Engineer: The target is the bromodomain of human bromodomain testis-specific protein.

Target sequence: RLTNQLQYLQKVVLKDLWKHSFSWPFQRPVDAVKLQLPDYYTIIKNPMDLNTIKKRLENKYYAKASECIEDFNTMFSNCYLYNKPGDDIVLMAQALEKLFMQKLSQM

Starting nanobody: QVQLVETGGGLVQPGGSLRLSCTASGFTVRDYFMNWVRQAPGKGLEWLSRIFPGSDLTKYADSVKGRFTISRDNAKNTLYLQMNSLQPDDTAVYFCARDTQVAPVYRPEFDSWGQGTQVTVSS

Predicted starting complex, target first:
Amino acid sequence: RLTNQLQYLQKVVLKDLWKHSFSWPFQRPVDAVKLQLPDYYTIIKNPMDLNTIKKRLENKYYAKASECIEDFNTMFSNCYLYNKPGDDIVLMAQALEKLFMQKLSQM
Amino acid sequence: QVQLVETGGGLVQPGGSLRLSCTASGFTVRDYFMNWVRQAPGKGLEWLSRIFPGSDLTKYADSVKGRFTISRDNAKNTLYLQMNSLQPDDTAVYFCARDTQVAPVYRPEFDSWGQGTQVTVSS
Repeated sequence: RLTNQLQYLQKVVLKDLWKHSFSWPFQRPVDAVKLQLPDYYTIIKNPMDLNTIKKRLENKYYAKASECIEDFNTMFSNCYLYNKPGDDIVLMAQALEKLFMQKLSQM
Repeated sequence: QVQLVETGGGLVQPGGSLRLSCTASGFTVRDYFMNWVRQAPGKGLEWLSRIFPGSDLTKYADSVKGRFTISRDNAKNTLYLQMNSLQPDDTAVYFCARDTQVAPVYRPEFDSWGQGTQVTVSS
């Protein structure tokens, strides 16, 4: 079931993040085997990405907006946890997170 | 097919300036991390600068910070390196390189390179 807030997360927040030029590394689940990252799933216990969030919104997986917001925050936090401060990918995640928070404030 | 072509190298006196160009085909430079790298005679590759996709965010190696400026002209699909206050130890072959970030994991790997352009700084 989609609430008005869940529709906003789908139609505004996710849409705007997806078209941001920094979003494409976050648009698919991390494939740690293909990328040769043997420690990724040891460090990251709750993988998350924009396509998983998109499918969860489309399939009405979320009961309330806070669950969806938690998945977005998990995606950003995973990037910060696995990588180092100042890494280029962390800077990209920080820019996306700022856009995310800006869009949430308008909800 | 991806191609990167560097131009603008040459001989310059110490203290001089040069602007290198890197013209891309087969992809849009704005959508990728673009980099400048150099290789001095008898040395390994040295990363110099990076410009982020879709923005004016840039990074520089300490060795060139304040002297070199990376920029991009999206209409011409061209990357630039403005080099000022050149010194003899800036003598090198300069390459532009494309980096594709495919995951939210730091992975400094260049997937495409130009042929390089020679810069020689000598009195």

Analyst: Every structure and outcome here is a computed prediction, and none is a measurement.

Engineer: The first step is V102Y+V105F in the binder's CDR3, numbering sequentially along each chain. What happens?

Analyst: V102 rests against the target's W24, and V105 against its L37, Y40 and Y82. The pair is predicted to impair binding, so the starting design remains the parent sequence. No reliable pose emerges. Two aromatic rings may be more than this loop can accommodate, but neither substitution can be blamed separately.

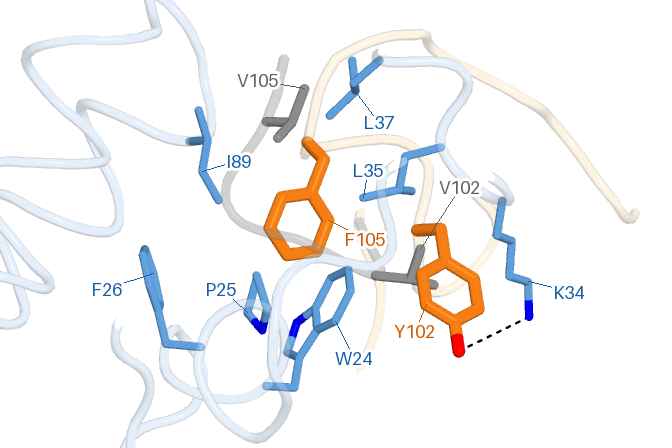
V102Y+V105F is shown with old side chains in gray, new ones in orange and target residues, including W24, F26, L35 and L37, in blue. Each close-up shows one of several predicted models, with close polar atoms joined by dashes; some don't hold up in repeat predictions, and the text doesn't count them.

Engineer: What about P53I in CDR2?

Analyst: The proline touches the target's F22, and its backbone hydrogen-bonds to target S21. Isoleucine is slightly inferior by the score and is not kept. The binder's placement is uncertain, so contacts cannot explain the difference.

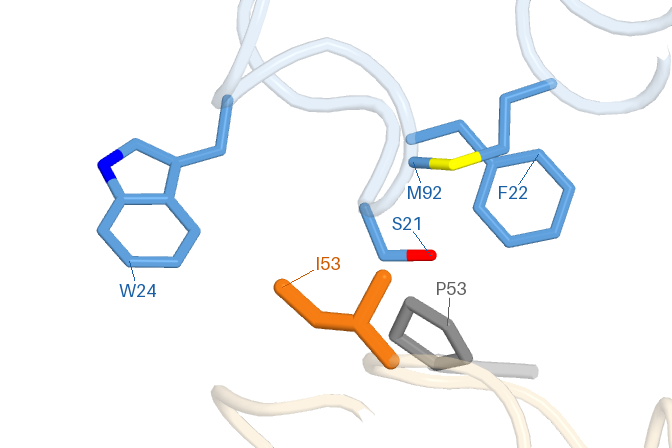
P53I is shown with target residues S21, F22, W24 and M92.

Engineer: How does R50N, also in CDR2, fare?

Analyst: R50 lies against the target's D88 and forms a salt bridge with it. The substitution is predicted to improve binding, and it joins the parent sequence. N50 hydrogen-bonds to D88, and the binder's Y106 now reaches that aspartate too. A compact amide probably satisfies the carboxylate while leaving more room for neighbors, which would explain how it can outdo a salt bridge.

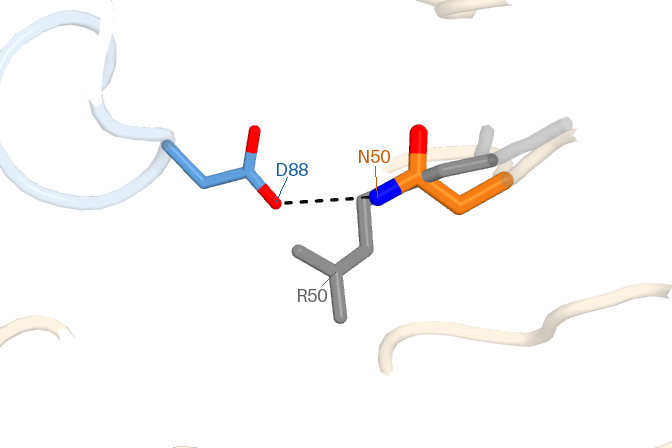
R50N is shown beside the target's D88.

Engineer: With N50 in place, what does P53I do?

Analyst: In this background, P53 meets the target through its backbone hydrogen bond to S21. The substitution is predicted to be harmless but brings no gain, so proline stays. I53 leans on target F22 and lacks the S21 bond. The binder's K59 picks up target L91 and its Y106 settles against target N83, while its F52 loses target M92 and its P104 loses target C79. These exchanges seem to cancel out.

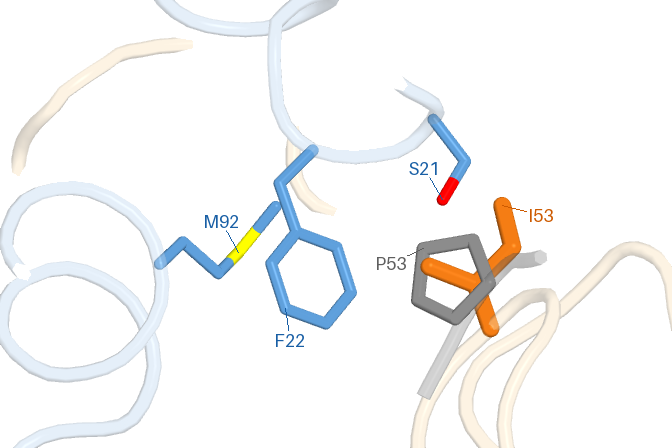
P53I appears with the target's S21, F22 and M92.

Engineer: And P104T in CDR3?

Analyst: P104 nestles among the target's F26, V30 and C79, with its backbone hydrogen-bonded to target N83. With threonine, the modelled interface deteriorates sharply, and the substitution is dropped. There is no dependable pose to inspect. Proline plausibly both fills this nonpolar pocket and holds the backbone in position for N83, jobs that a more flexible, polar residue would do poorly.

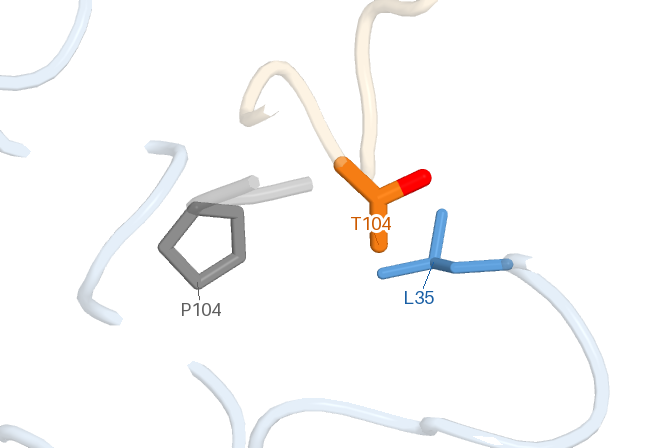
P104T is shown with target L35, the old binder overlaid on the new pose.

Engineer: What comes of F33Y+P104K, spanning CDR1 and CDR3?

Analyst: F33 contacts the target's D88 and M92, while P104 occupies the pocket by target F26, V30 and C79. The pair is predicted to be very harmful, and the parent sequence stands. The binder cannot be placed with confidence. A long, charged lysine would suit that pocket badly, in keeping with the threonine result, but the share due to F33Y is unknown.

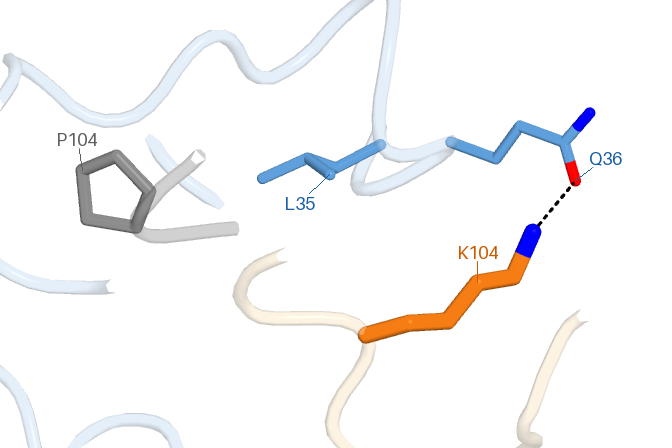
P104K is shown with target L35 and Q36, the old binder overlaid on the new pose.

Engineer: What does R107L do, further along CDR3?

Analyst: R107 hydrogen-bonds to the backbone of target L35. Predicted binding is about the same with leucine, so arginine is retained. L107 only grazes L35. The binder's V102 gains contact with target W24 and a backbone hydrogen bond to target R28. However, binder Y106 loses target D88, and binder D99 comes close to that like charge. Either the arginine's bond matters little or the other adjustments offset its loss.

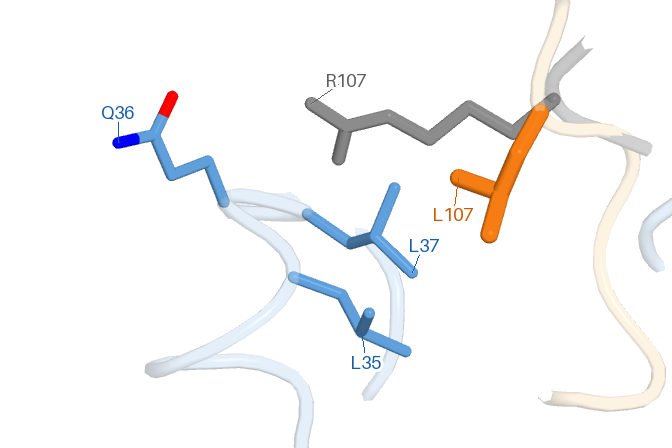
R107L appears beside target residues L35, Q36 and L37.

Engineer: Back in CDR2, how does F52Y compare?

Analyst: F52 sits against the target's F22, D88, L91 and M92. Adding the hydroxyl is predicted to diminish binding, and phenylalanine stays. Y52 keeps those partners and adds a hydrogen bond to D88. The binder's Q101 and R107 gain target W24 and L37 respectively, while its P104 loses target C79. Taking a hydroxyl out of water into a largely nonpolar patch may cost more than the new bond returns.

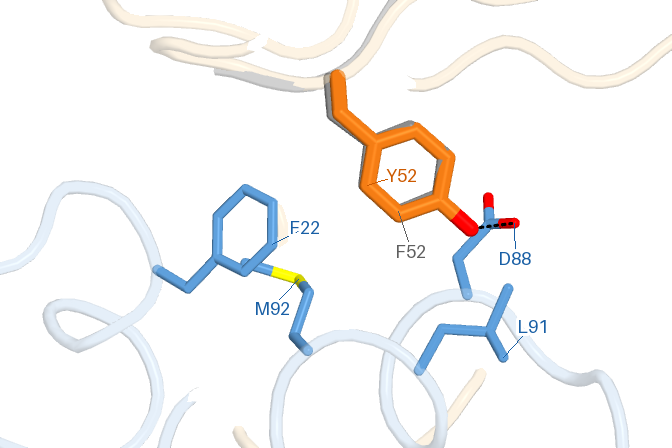
F52Y is shown among the target's F22, D88, L91 and M92.

Engineer: And F52H at the same position?

Analyst: This replaces the same phenyl ring against target F22, D88, L91 and M92. Histidine is far inferior by the score and is discarded. It yields no trustworthy pose. Taken with tyrosine, this smaller, more polar ring suggests that the patch prefers a fully nonpolar side chain.

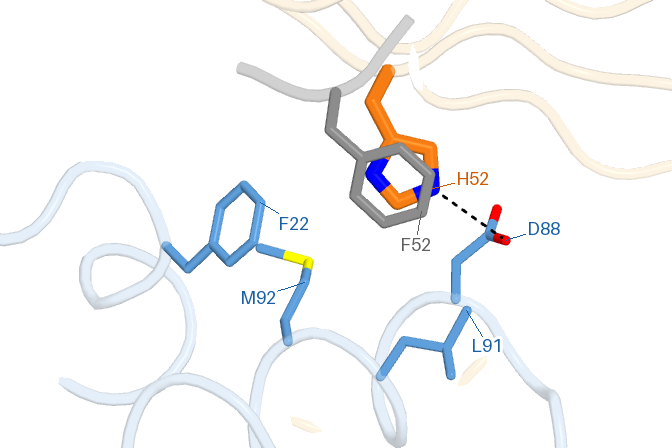
F52H is shown with target residues F22, D88, L91 and M92.

Engineer: What happens with D99S+V102Y in CDR3?

Analyst: D99 has no consistent contact with the target, and V102 only brushes the target's P25, R28 and L35. Together the substitutions are predicted to boost binding greatly, and both enter the parent sequence alongside N50. Y102 lies against target W24, while S99 also has no lasting partner. The tyrosine probably offers the tryptophan a broader surface, and removing a negative charge may ease repulsion from target D88 or alter the loop's shape. No step isolates either substitution, so the credit belongs to the pair.

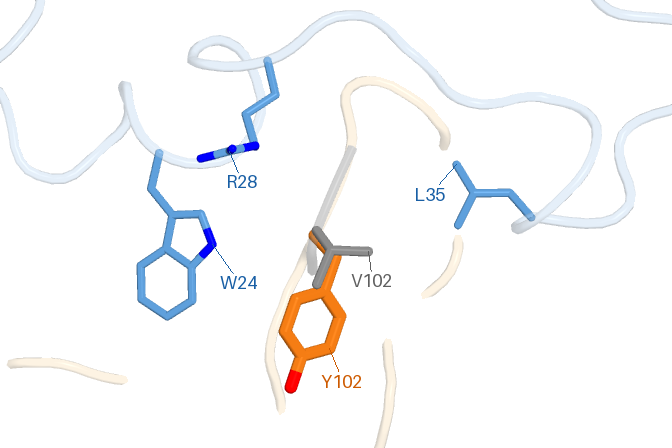
V102Y is shown with the target's W24, R28 and L35.

Engineer: What is the effect of V105W on that sequence?

Analyst: V105 fits against the target's L37, Y40 and Y82. Tryptophan is predicted to impair binding severely and is not carried forward. The pose shifts, with W105 now against target P25, F26, V30, L35 and I89 and hydrogen-bonded to the P25 backbone. The binder's Y102 gains target K34 and L35, including a hydrogen bond to K34. But binder P104 loses F26 and V30, and binder P53 loses its bond to target S21. The indole seems too large for the valine's niche and takes over surface that P104 otherwise uses.

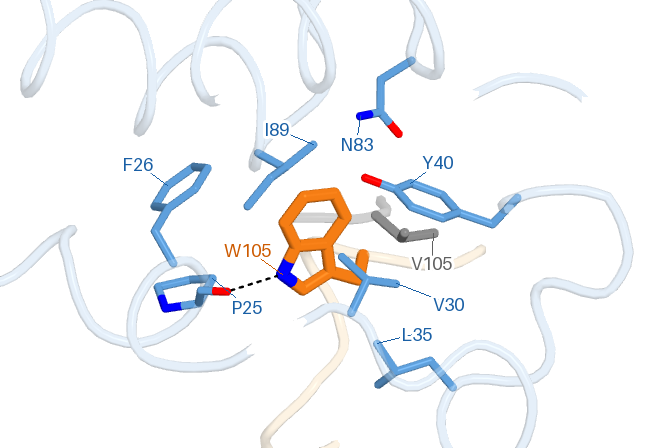
V105W appears with target residues including P25, F26, V30, L35 and I89.

Engineer: How about G54Y+V105Y, in CDR2 and CDR3?

Analyst: G54 makes only glancing contact with target S21, and V105 has its place by target L37, Y40 and Y82. The modelled interface deteriorates greatly, so neither is kept. Y54 rests on S21, and Y105 meets target L35, L37 and Y82 but not Y40. Binder Q101 gains target W24, I89 and M92, yet binder P53 loses its S21 bond and binder P104 loses target C79. Either substitution could be responsible, although every design with an aromatic residue at 105 fares worse than its parent sequence, which suggests limited room there.

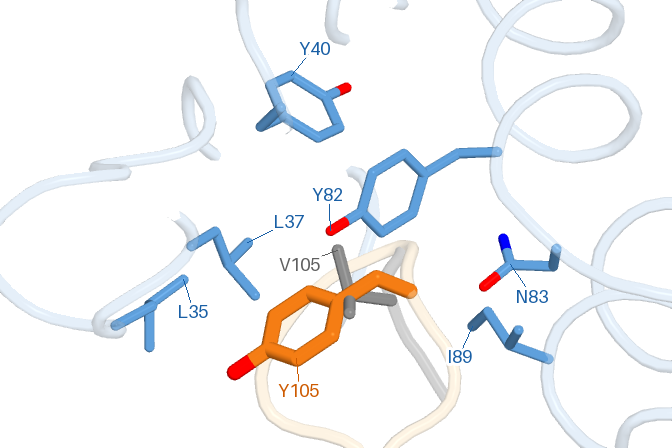
V105Y is shown with target residues including L35, L37, Y40 and Y82.

Engineer: What does L57W in CDR2 bring?

Analyst: L57 touches the target's F22 and L91. Tryptophan is predicted to be harmless, with no clear benefit, so leucine remains. W57 keeps both partners and extends to target A95. There appears to be space for bulk here, though covering more surface need not strengthen predicted binding.

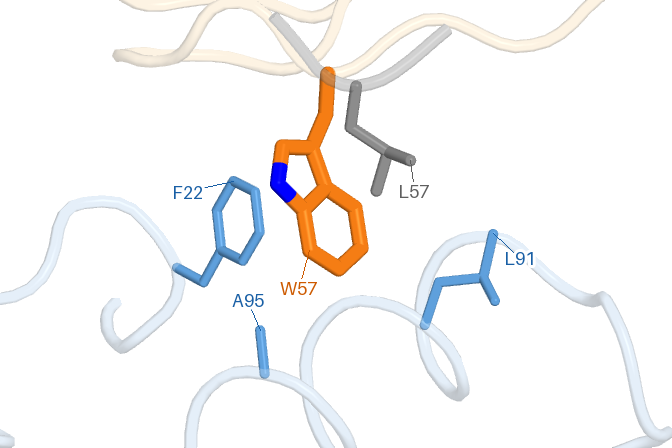
L57W is shown beside the target's F22, L91 and A95.

Engineer: And P53W?

Analyst: P53 supplies the backbone hydrogen bond to target S21. The substitution is predicted to be very harmful, and the parent sequence is unchanged. No convincing pose is found. Since isoleucine makes little difference here, the indole's bulk is a likelier cause than the loss of proline itself.

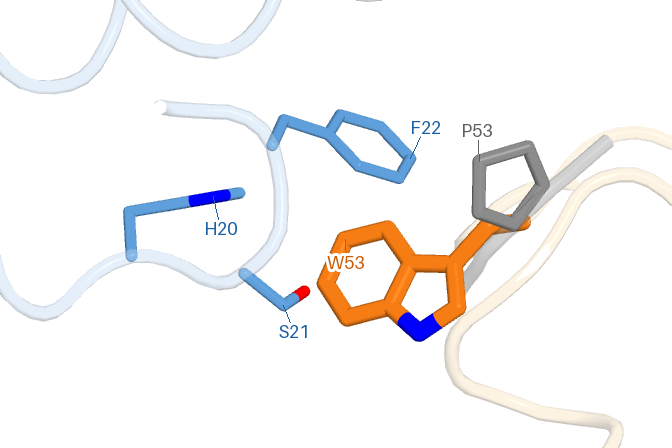
P53W is shown with target H20, S21 and F22, the old binder overlaid on the new pose.

Engineer: How does P53Q fare?

Analyst: Again the residue replaced is the proline whose backbone bonds to target S21. Glutamine is predicted to be slightly helpful and becomes part of the parent sequence. Q53 lies against target M92, as binder Q101 now does. Binder Y102 gains target L35, while binder L57 loses target L91. A slender, flexible side chain may reach the methionine without crowding its neighbors, though so small a gain supports only a tentative explanation.

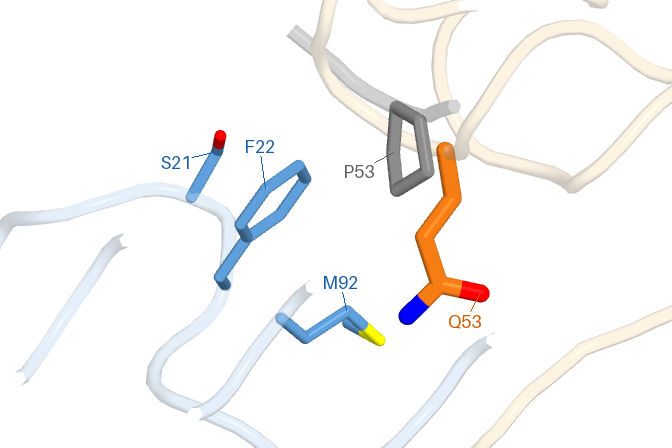
P53Q appears with target residues S21, F22 and M92.

Engineer: Which design is best overall?

Analyst: It is the one carrying R50N+P53Q+D99S+V102Y, which is far superior to the start by the score and has a confidently predicted interface.

Final sequence: QVQLVETGGGLVQPGGSLRLSCTASGFTVRDYFMNWVRQAPGKGLEWLSNIFQGSDLTKYADSVKGRFTISRDNAKNTLYLQMNSLQPDDTAVYFCARSTQYAPVYRPEFDSWGQGTQVTVSS

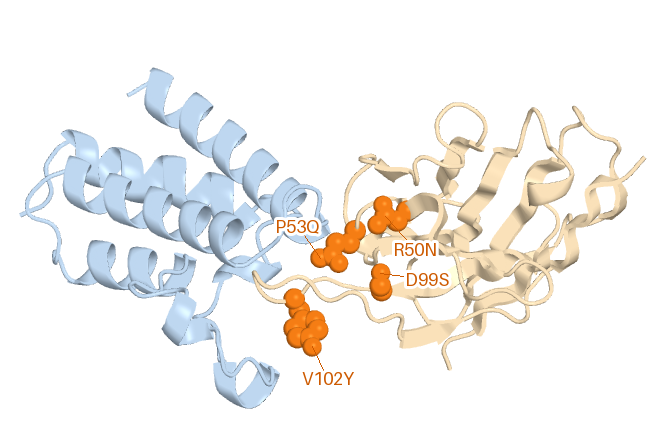
The whole final complex is shown with the target in pale blue, the binder in pale orange and side chains that differ from the start as orange spheres.

Engineer: What does this target want from a binder?

Analyst: In CDR3, the predictions favor a compact, nonpolar tip: proline at 104 against the target's F26, V30 and C79, and valine at 105 against its L37, Y40 and Y82. The backbones of binder P104 and Y106 hydrogen-bond to target N83. Small, neutral S99 and aromatic Y102 are favored as a pair, with the tyrosine ending up against target L35.

In the other loops, they favor phenylalanine at 52 on the patch formed by the target's F22, L91 and M92, with binder F33 also against M92. Target D88 takes a hydrogen bond from the short amide of binder N50 and a salt bridge from binder K59. Flexible glutamine has a slight edge at 53, while tryptophan at 57 and leucine at 107 are merely tolerated.

The predictions argue against polar or charged replacements for the binder's P104, aromatic bulk at 105, more polar rings at 52 and tryptophan at 53, even where such a substitution adds a hydrogen bond.